User: The target is a DUF4936 domain-containing protein from Polynucleobacter.

Target sequence: MNLYVYYKFLVDELPGVSSVVQRVQEQLAKEFPGLEFDLLKRPNKDDAGRETWMEIYILSDAVLPQFRLRLDQLALEEGLPHPRLNELFVPIDS

Starting antibody Fv: VH: QVQLVQSGAEVKKPGASVKVSCKASGYTFTKSYINWVRQAPGQGLEWMGEIVPPNGKTYYDEKFQGRVTMTRDTSISTAYMELSRLRSDDTAVYYCARSFYSEEELFAYWGQGTTVTVSS VL: DIQMTQSPSFLSASVGDRVTITCRASQSLFNSLAWYQQKPEKAPKRLIYKASTLQSGVPSRFSGSGSGTEFTLTISSLQPEDFATYYCQQLLIISYTFGQGTKLEIK

Predicted complex (target, then binder):
Amino acid sequence: MNLYVYYKFLVDELPGVSSVVQRVQEQLAKEFPGLEFDLLKRPNKDDAGRETWMEIYILSDAVLPQFRLRLDQLALEEGLPHPRLNELFVPIDS
Amino acid sequence: QVQLVQSGAEVKKPGASVKVSCKASGYTFTKSYINWVRQAPGQGLEWMGEIVPPNGKTYYDEKFQGRVTMTRDTSISTAYMELSRLRSDDTAVYYCARSFYSEEELFAYWGQGTTVTVSS
Amino acid sequence: DIQMTQSPSFLSASVGDRVTITCRASQSLFNSLAWYQQKPEKAPKRLIYKASTLQSGVPSRFSGSGSGTEFTLTISSLQPEDFATYYCQQLLIISYTFGQGTKLEIK
């Protein structure tokens, strides 16, 4: 199961947030063994100067509900960018 | 089971301030956002701002920046919206709404509304 | 920032009619759009989120479609309780802009 979480924001309004996201991802990796994750962004800002970031999480279907709840709790507590938009993907041959 | 109960109707004179309360129940108050939306008579919905209950961080629409203050008291699970320097065109119904991170929970639950009338 | 425009502003229809309401955004939302129903003196009730996902408890005669900048709410067979005002809302960025509304009246 691949979970894609993306959001648009003005980076200048949240200085240092990349380090916060990385800490959240590292904490989740401790709590959910076997979690694979990444943090990407679009190469260009939009017309209003916003960046678009994407958090990527690869994990089993069995833990996805608990993982989503925990991610959402940490995102709120740590002040990560929001609203946070989610898309789920599965392998093509599934 | 999620409930947002707002304070009662208010009548104010121009230049005064109003503070509307929104008491939450049926969920953990510090685990979601509270948004404020108003609606003038015969008009559409207008987003005013958002408060983050655990830390009190706020986001205001530019139209209200400088006149609106959103606060909360986590001990009684209550959010507040205060609008100052009231004008007659601030006459509206003011709603609170619960929002969470996921799209399933954005603006899913609303308070009953608080009518604020500004007249001389 | 993101402007939301609904059409039509008013719609007159009969019970049993199929009605369509359109919402246009000033920039791509992908699917980050919700639809609301509001009856007089009541808070809005969310019908649809993610452009096409029906809220639990909402009748299946309601459907949403579209992506990007143009979105549609459809009521397949209008019922007496469906006479209300309908709003779209963008959920892509924190300004959470609403459309101006569409009032659906009985013919």

Expert: All structures and binding effects discussed here are computed predictions, not measurements.

User: Take each chain as numbered sequentially, with H: for heavy, L: for light and no prefix for the target. What does H:Leu106 to Phe do?

Expert: It is predicted to be neutral. The leucine, in CDR-H3, only grazes the target's Pro83, and phenylalanine finds no lasting contact, so the larger side chain seems to add nothing. Leucine stays.

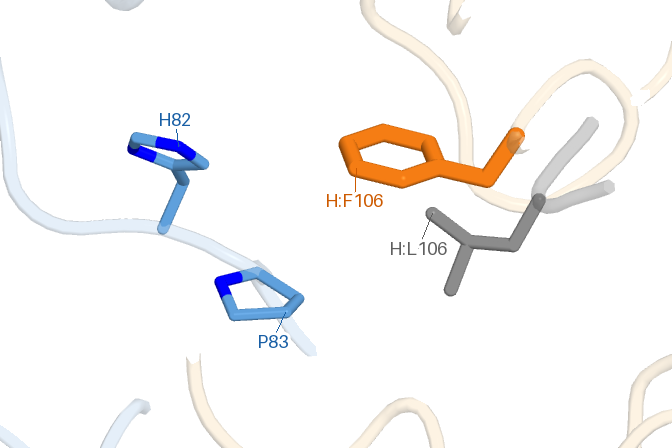
H:Leu106 to Phe near His82 and Pro83, with the old side chain gray, the new one orange and target residues blue. The close-ups each come from a single predicted structure, whose polar contacts are dashed; the text counts only contacts that most of the models share.

User: What about L:Leu91 to Ala?

Expert: Predicted affinity falls sharply. This CDR-L3 leucine makes only marginal contact with Pro83 and Leu85, yet the alanine variant has no reliable binding pose. Those contacts don't explain so large a loss; perhaps the leucine's bulk supports the surrounding loops.

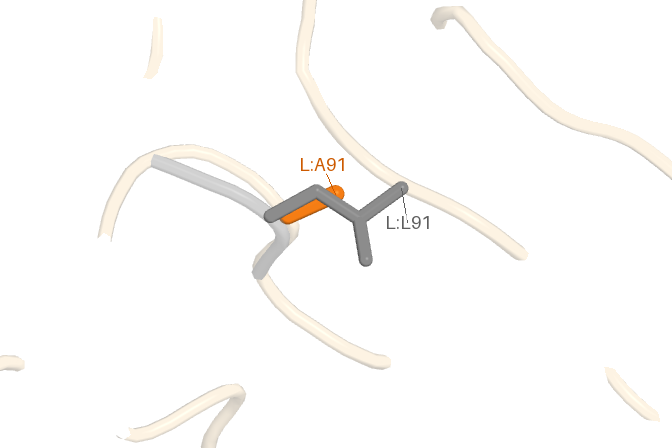
L:Leu91 to Ala, with no target residue near enough to be drawn.

User: And L:Ile94 to Tyr, in the same loop?

Expert: This mutation is expected to reduce affinity greatly. Isoleucine rests against the target's His82, whereas with tyrosine the antibody cannot be placed with confidence. The long aromatic side chain may not fit a space that suits a compact, branched one.

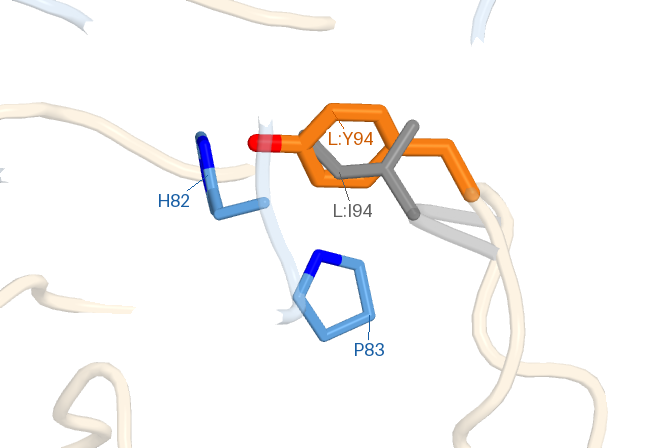
L:Ile94 to Tyr, overlaid on the earlier design's pose, beside His82 and Pro83.

User: How does H:Tyr101 to Asp fare?

Expert: It is predicted to be strongly deleterious. This CDR-H3 tyrosine lies against Asp72, Ala75 and Leu76 on a target helix and hydrogen-bonds to the Leu76 backbone. Aspartate leaves the pose uncertain. It probably suffers both from losing the ring and from bringing a negative charge near Asp72.

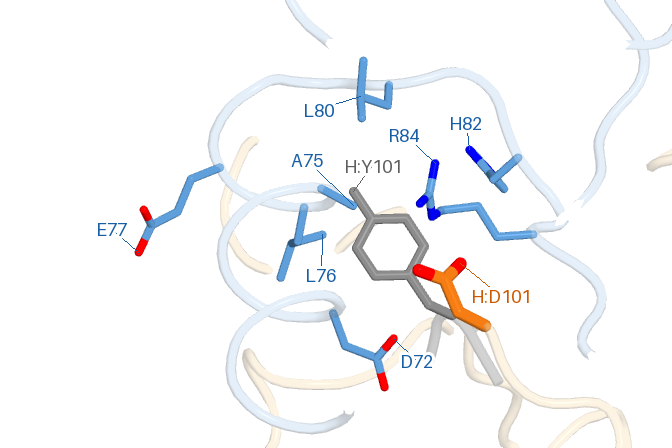
H:Tyr101 to Asp among Asp72, Ala75, Leu76 and neighboring target residues.

User: What happens with L:Ile93 to Lys?

Expert: Predicted affinity falls steeply, so the starting antibody remains the best design so far. The CDR-L3 isoleucine contacts the target's Lys8 and Arg50, and no dependable pose emerges with lysine. Repulsion from those two positive side chains is a plausible cause.

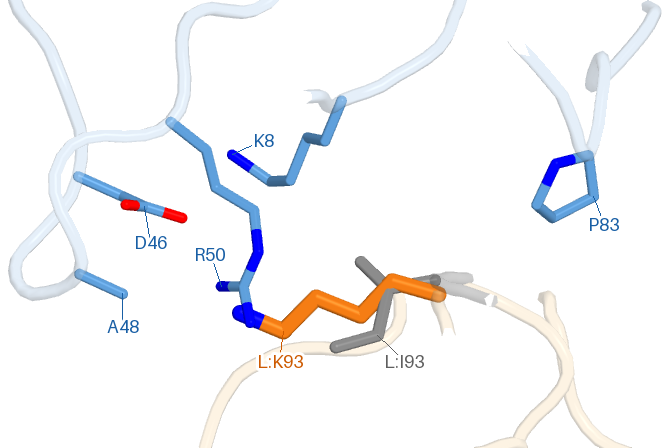
L:Ile93 to Lys, overlaid on the earlier design's pose, near target residues including Lys8, Asp46 and Arg50.

User: And H:Pro54 to Tyr?

Expert: It is expected to enhance affinity, and this variant becomes the best design so far. Proline, in CDR-H2, touches Leu76 on the target helix. Tyrosine keeps that contact and also reaches Glu77, suggesting that its broad ring covers more of the helix surface.

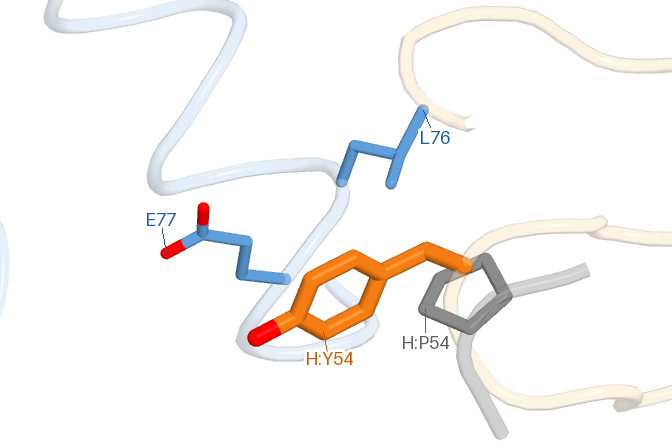
H:Pro54 to Tyr beside Leu76 and Glu77.

User: From there, what does H:Tyr54 to Gln do?

Expert: Predicted affinity falls a long way. The tyrosine's contacts with Leu76 and Glu77 give way to an uncertain binding arrangement. A flexible, polar amide is probably a poor substitute for a ring against the nonpolar Leu76.

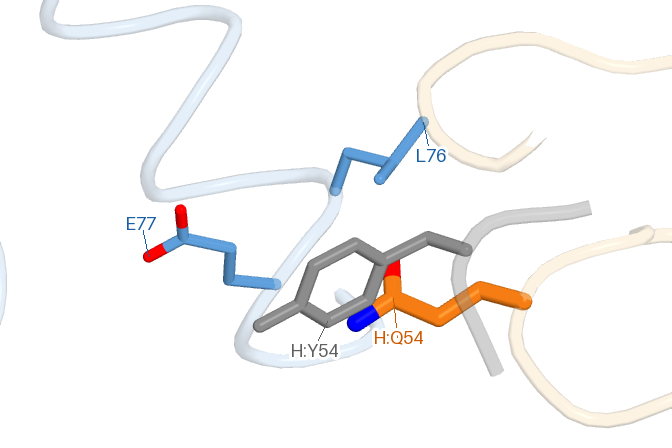
H:Tyr54 to Gln with Leu76 and Glu77.

User: And H:Tyr54 to Asn?

Expert: This is also predicted to be highly deleterious, so tyrosine stays. Asparagine still touches Leu76 but no longer reaches Glu77, and a contact gained between H:Glu50 and His82 does not compensate. Together, the variants here suggest that a large aromatic surface suits this position.

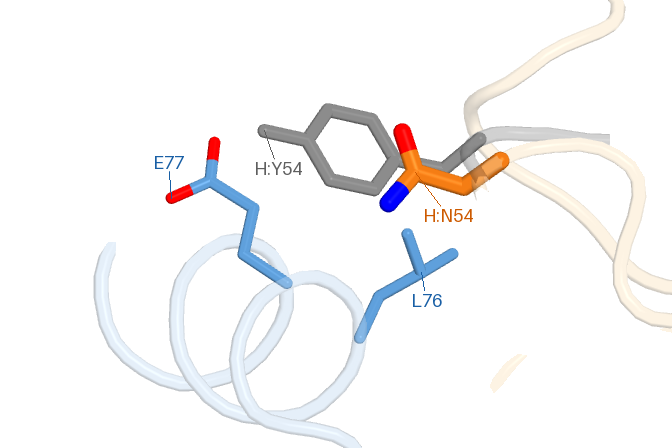
H:Tyr54 to Asn next to Leu76 and Glu77.

User: What is the effect of H:Tyr33 to Phe?

Expert: Predicted affinity rises, and the mutation joins H:Tyr54 in the best design so far. Either ring at this CDR-H1 position sits against Leu76 and His82. The difference appears at H:Tyr101, which gains packing against Ala75 and His82 and a hydrogen bond to the Ala75 backbone. Removing the hydroxyl may let that neighbor settle more closely onto the target.

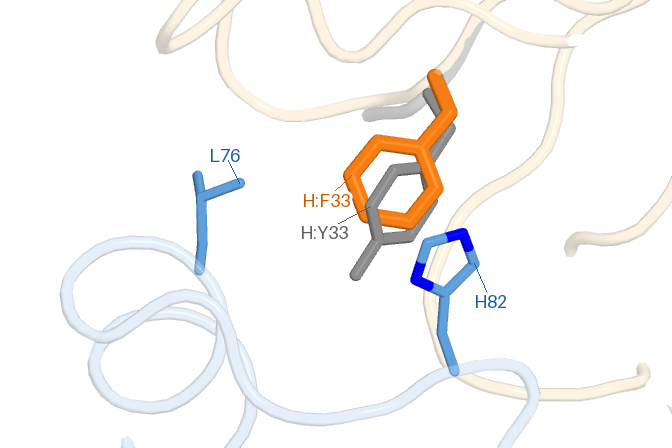
H:Tyr33 to Phe beside Leu76 and His82.

User: How about L:Tyr96 to Trp?

Expert: It is expected to reduce affinity and is not kept. Both residues meet Pro83 from CDR-L3, but with tryptophan, H:Phe100 loses its contact with Asp72 and L:Phe30 loses its contact with Tyr6. The bulkier ring may shift the antibody enough to loosen packing elsewhere.

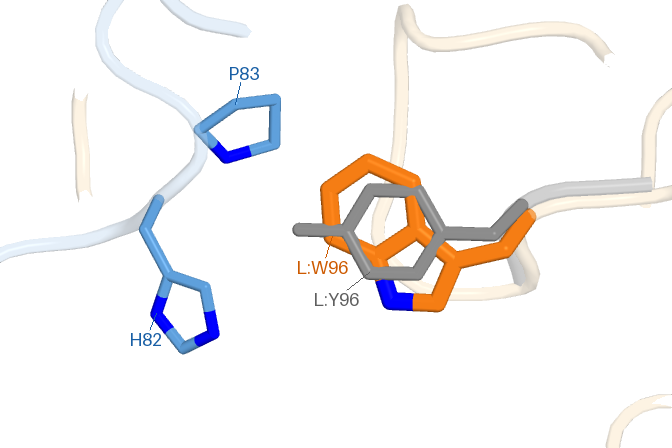
L:Tyr96 to Trp near His82 and Pro83.

User: What does L:Ile93 to Leu do?

Expert: Predicted affinity is about unchanged, and isoleucine stays. Leucine keeps the Arg50 contact and gives up Lys8, while an unfavorable approach between H:Glu105 and Asp72 disappears. Set beside the lysine variant, this suggests that being nonpolar matters more here than exact shape.

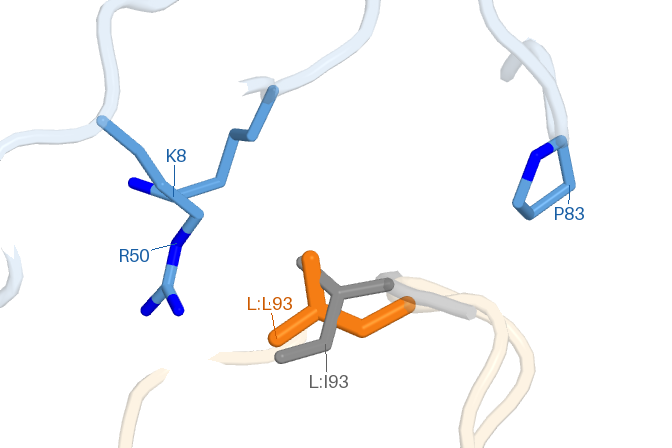
L:Ile93 to Leu with Lys8, Arg50 and Pro83.

User: And H:Phe100 to Leu?

Expert: The mutation is predicted to be severely deleterious. This CDR-H3 phenylalanine presses against Asp72 and Leu76, whereas leucine holds no consistent target contact. The salt bridge from L:Lys50 to Glu87 also goes, although the like charges of H:Glu105 and Asp72 separate. Hydrophobicity alone seems insufficient without the ring's reach and flat face.

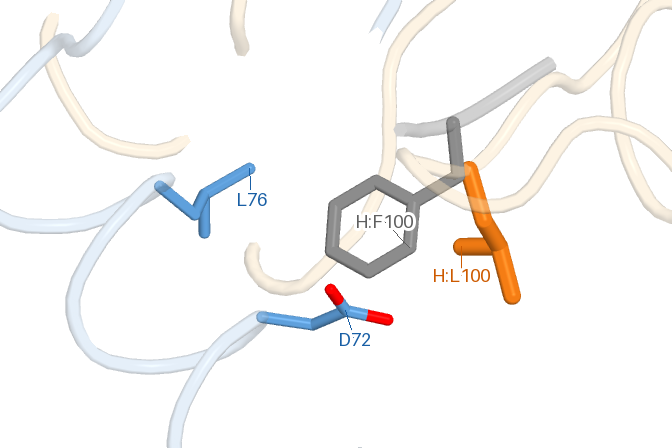
H:Phe100 to Leu beside Asp72 and Leu76.

User: What about H:Phe33 to Met?

Expert: It is expected to reduce affinity substantially, so phenylalanine stays. Methionine retains His82 but loses Leu76. The hydrogen bond from H:Tyr101 to the Leu76 backbone and the salt bridge from L:Lys50 to Glu87 vanish too, with no rescue from H:Glu105 moving away from Asp72. A rigid ring apparently spans Leu76 and His82 better than a flexible chain.

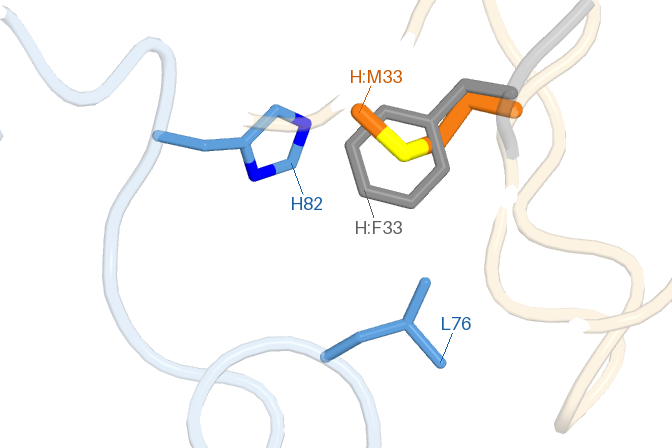
H:Phe33 to Met with Leu76 and His82.

User: How does L:Lys50 to His compare?

Expert: It is predicted to be neutral and is not carried forward. The CDR-L2 lysine hydrogen-bonds to the Asn86 backbone and forms a salt bridge with Glu87. Histidine instead leans on Leu85 and hydrogen-bonds to Glu87, while L:Asp1 gains a salt bridge with Arg50. The exchange appears roughly even.

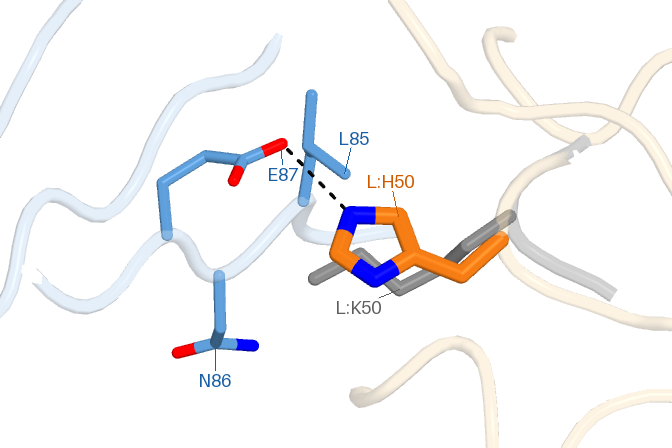
L:Lys50 to His alongside Leu85, Asn86 and Glu87.

User: And L:Asn31 to Thr?

Expert: Predicted affinity holds about level, so asparagine remains. Its hydrogen bond from CDR-L1 to Glu87 becomes a glancing contact with threonine. That bond may be worth little, as is common when water can satisfy the same polar groups.

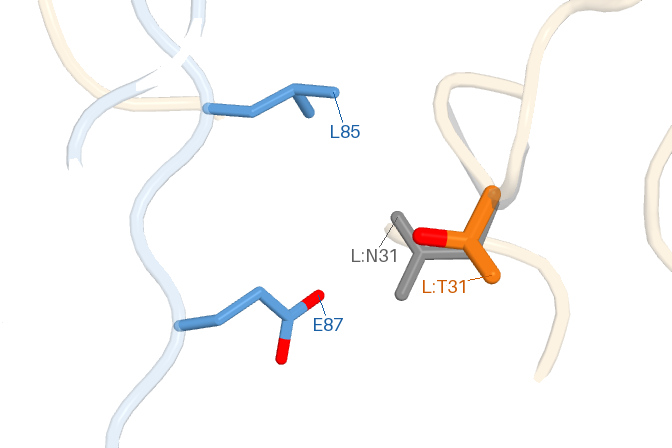
L:Asn31 to Thr near Leu85 and Glu87.

User: What happens with L:Ser32 to Gly?

Expert: It is predicted to be beneficial, making this variant the best design so far. Both residues only brush Leu85 from CDR-L1, so the local contact does not explain the gain. Elsewhere, H:Tyr101 picks up Pro81, H:Ser102 hydrogen-bonds to Asp72, and H:Glu103 hydrogen-bonds to the Asn86 backbone. In exchange, H:Tyr101 loses its bond to the Leu76 backbone, and Glu87 loses its links to L:Asn31 and L:Lys50. Glycine's small size or backbone freedom may let CDR-H3 seat differently.

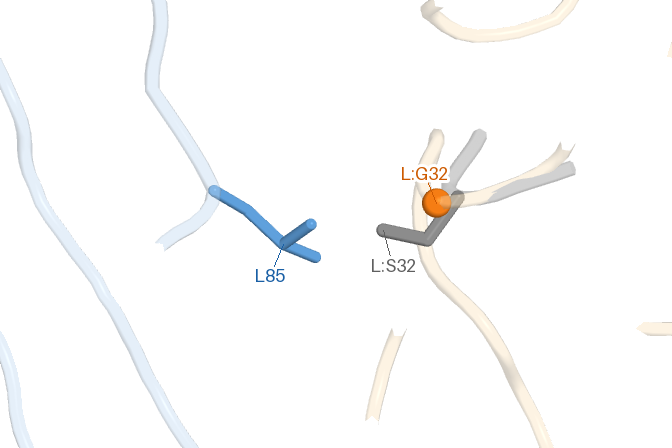
L:Ser32 to Gly beside Leu85.

User: Which design ranks best overall?

Expert: The one combining H:Tyr33 to Phe, H:Pro54 to Tyr and L:Ser32 to Gly. Its predicted affinity is far above that of the starting antibody, and its interface is modelled with confidence.

Its sequence is: VH: QVQLVQSGAEVKKPGASVKVSCKASGYTFTKSFINWVRQAPGQGLEWMGEIVPYNGKTYYDEKFQGRVTMTRDTSISTAYMELSRLRSDDTAVYYCARSFYSEEELFAYWGQGTTVTVSS VL: DIQMTQSPSFLSASVGDRVTITCRASQSLFNGLAWYQQKPEKAPKRLIYKASTLQSGVPSRFSGSGSGTEFTLTISSLQPEDFATYYCQQLLIISYTFGQGTKLEIK

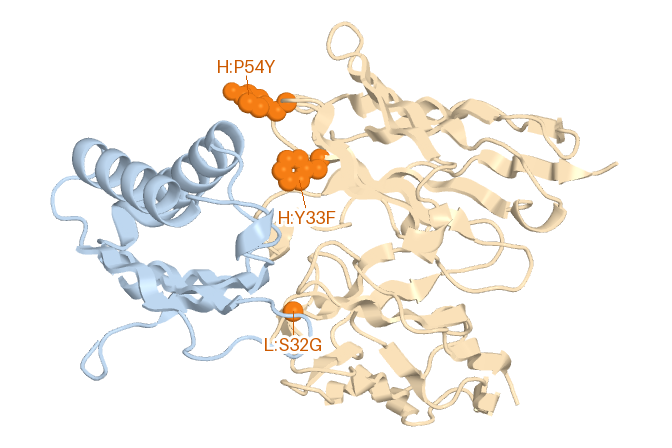
The whole final complex, with the target pale blue, the antibody pale orange and the side chains that differ from the start as orange spheres.

User: What does this target want from a binder?

Expert: The predictions favor aromatic rings around the target's helical Leu76 and the nearby loop residue His82. H:Phe33 spans both, H:Tyr54 extends to Glu77, H:Phe100 covers Asp72 and Leu76, and H:Tyr101 combines packing with hydrogen bonds to the target backbone.

On the light chain, they favor an aliphatic residue at L:93 near Lys8 and Arg50, isoleucine at L:94 against His82, tyrosine at L:96 against Pro83, leucine at L:91 and glycine at L:32. The polar contacts to Glu87 look less important, with histidine tolerated at L:50 and threonine at L:31.

They argue against trading the heavy chain's key rings for the polar or aliphatic residues tried, placing a negative charge near Asp72 or a positive one near Lys8 and Arg50, enlarging L:94 or L:96, and shrinking L:91.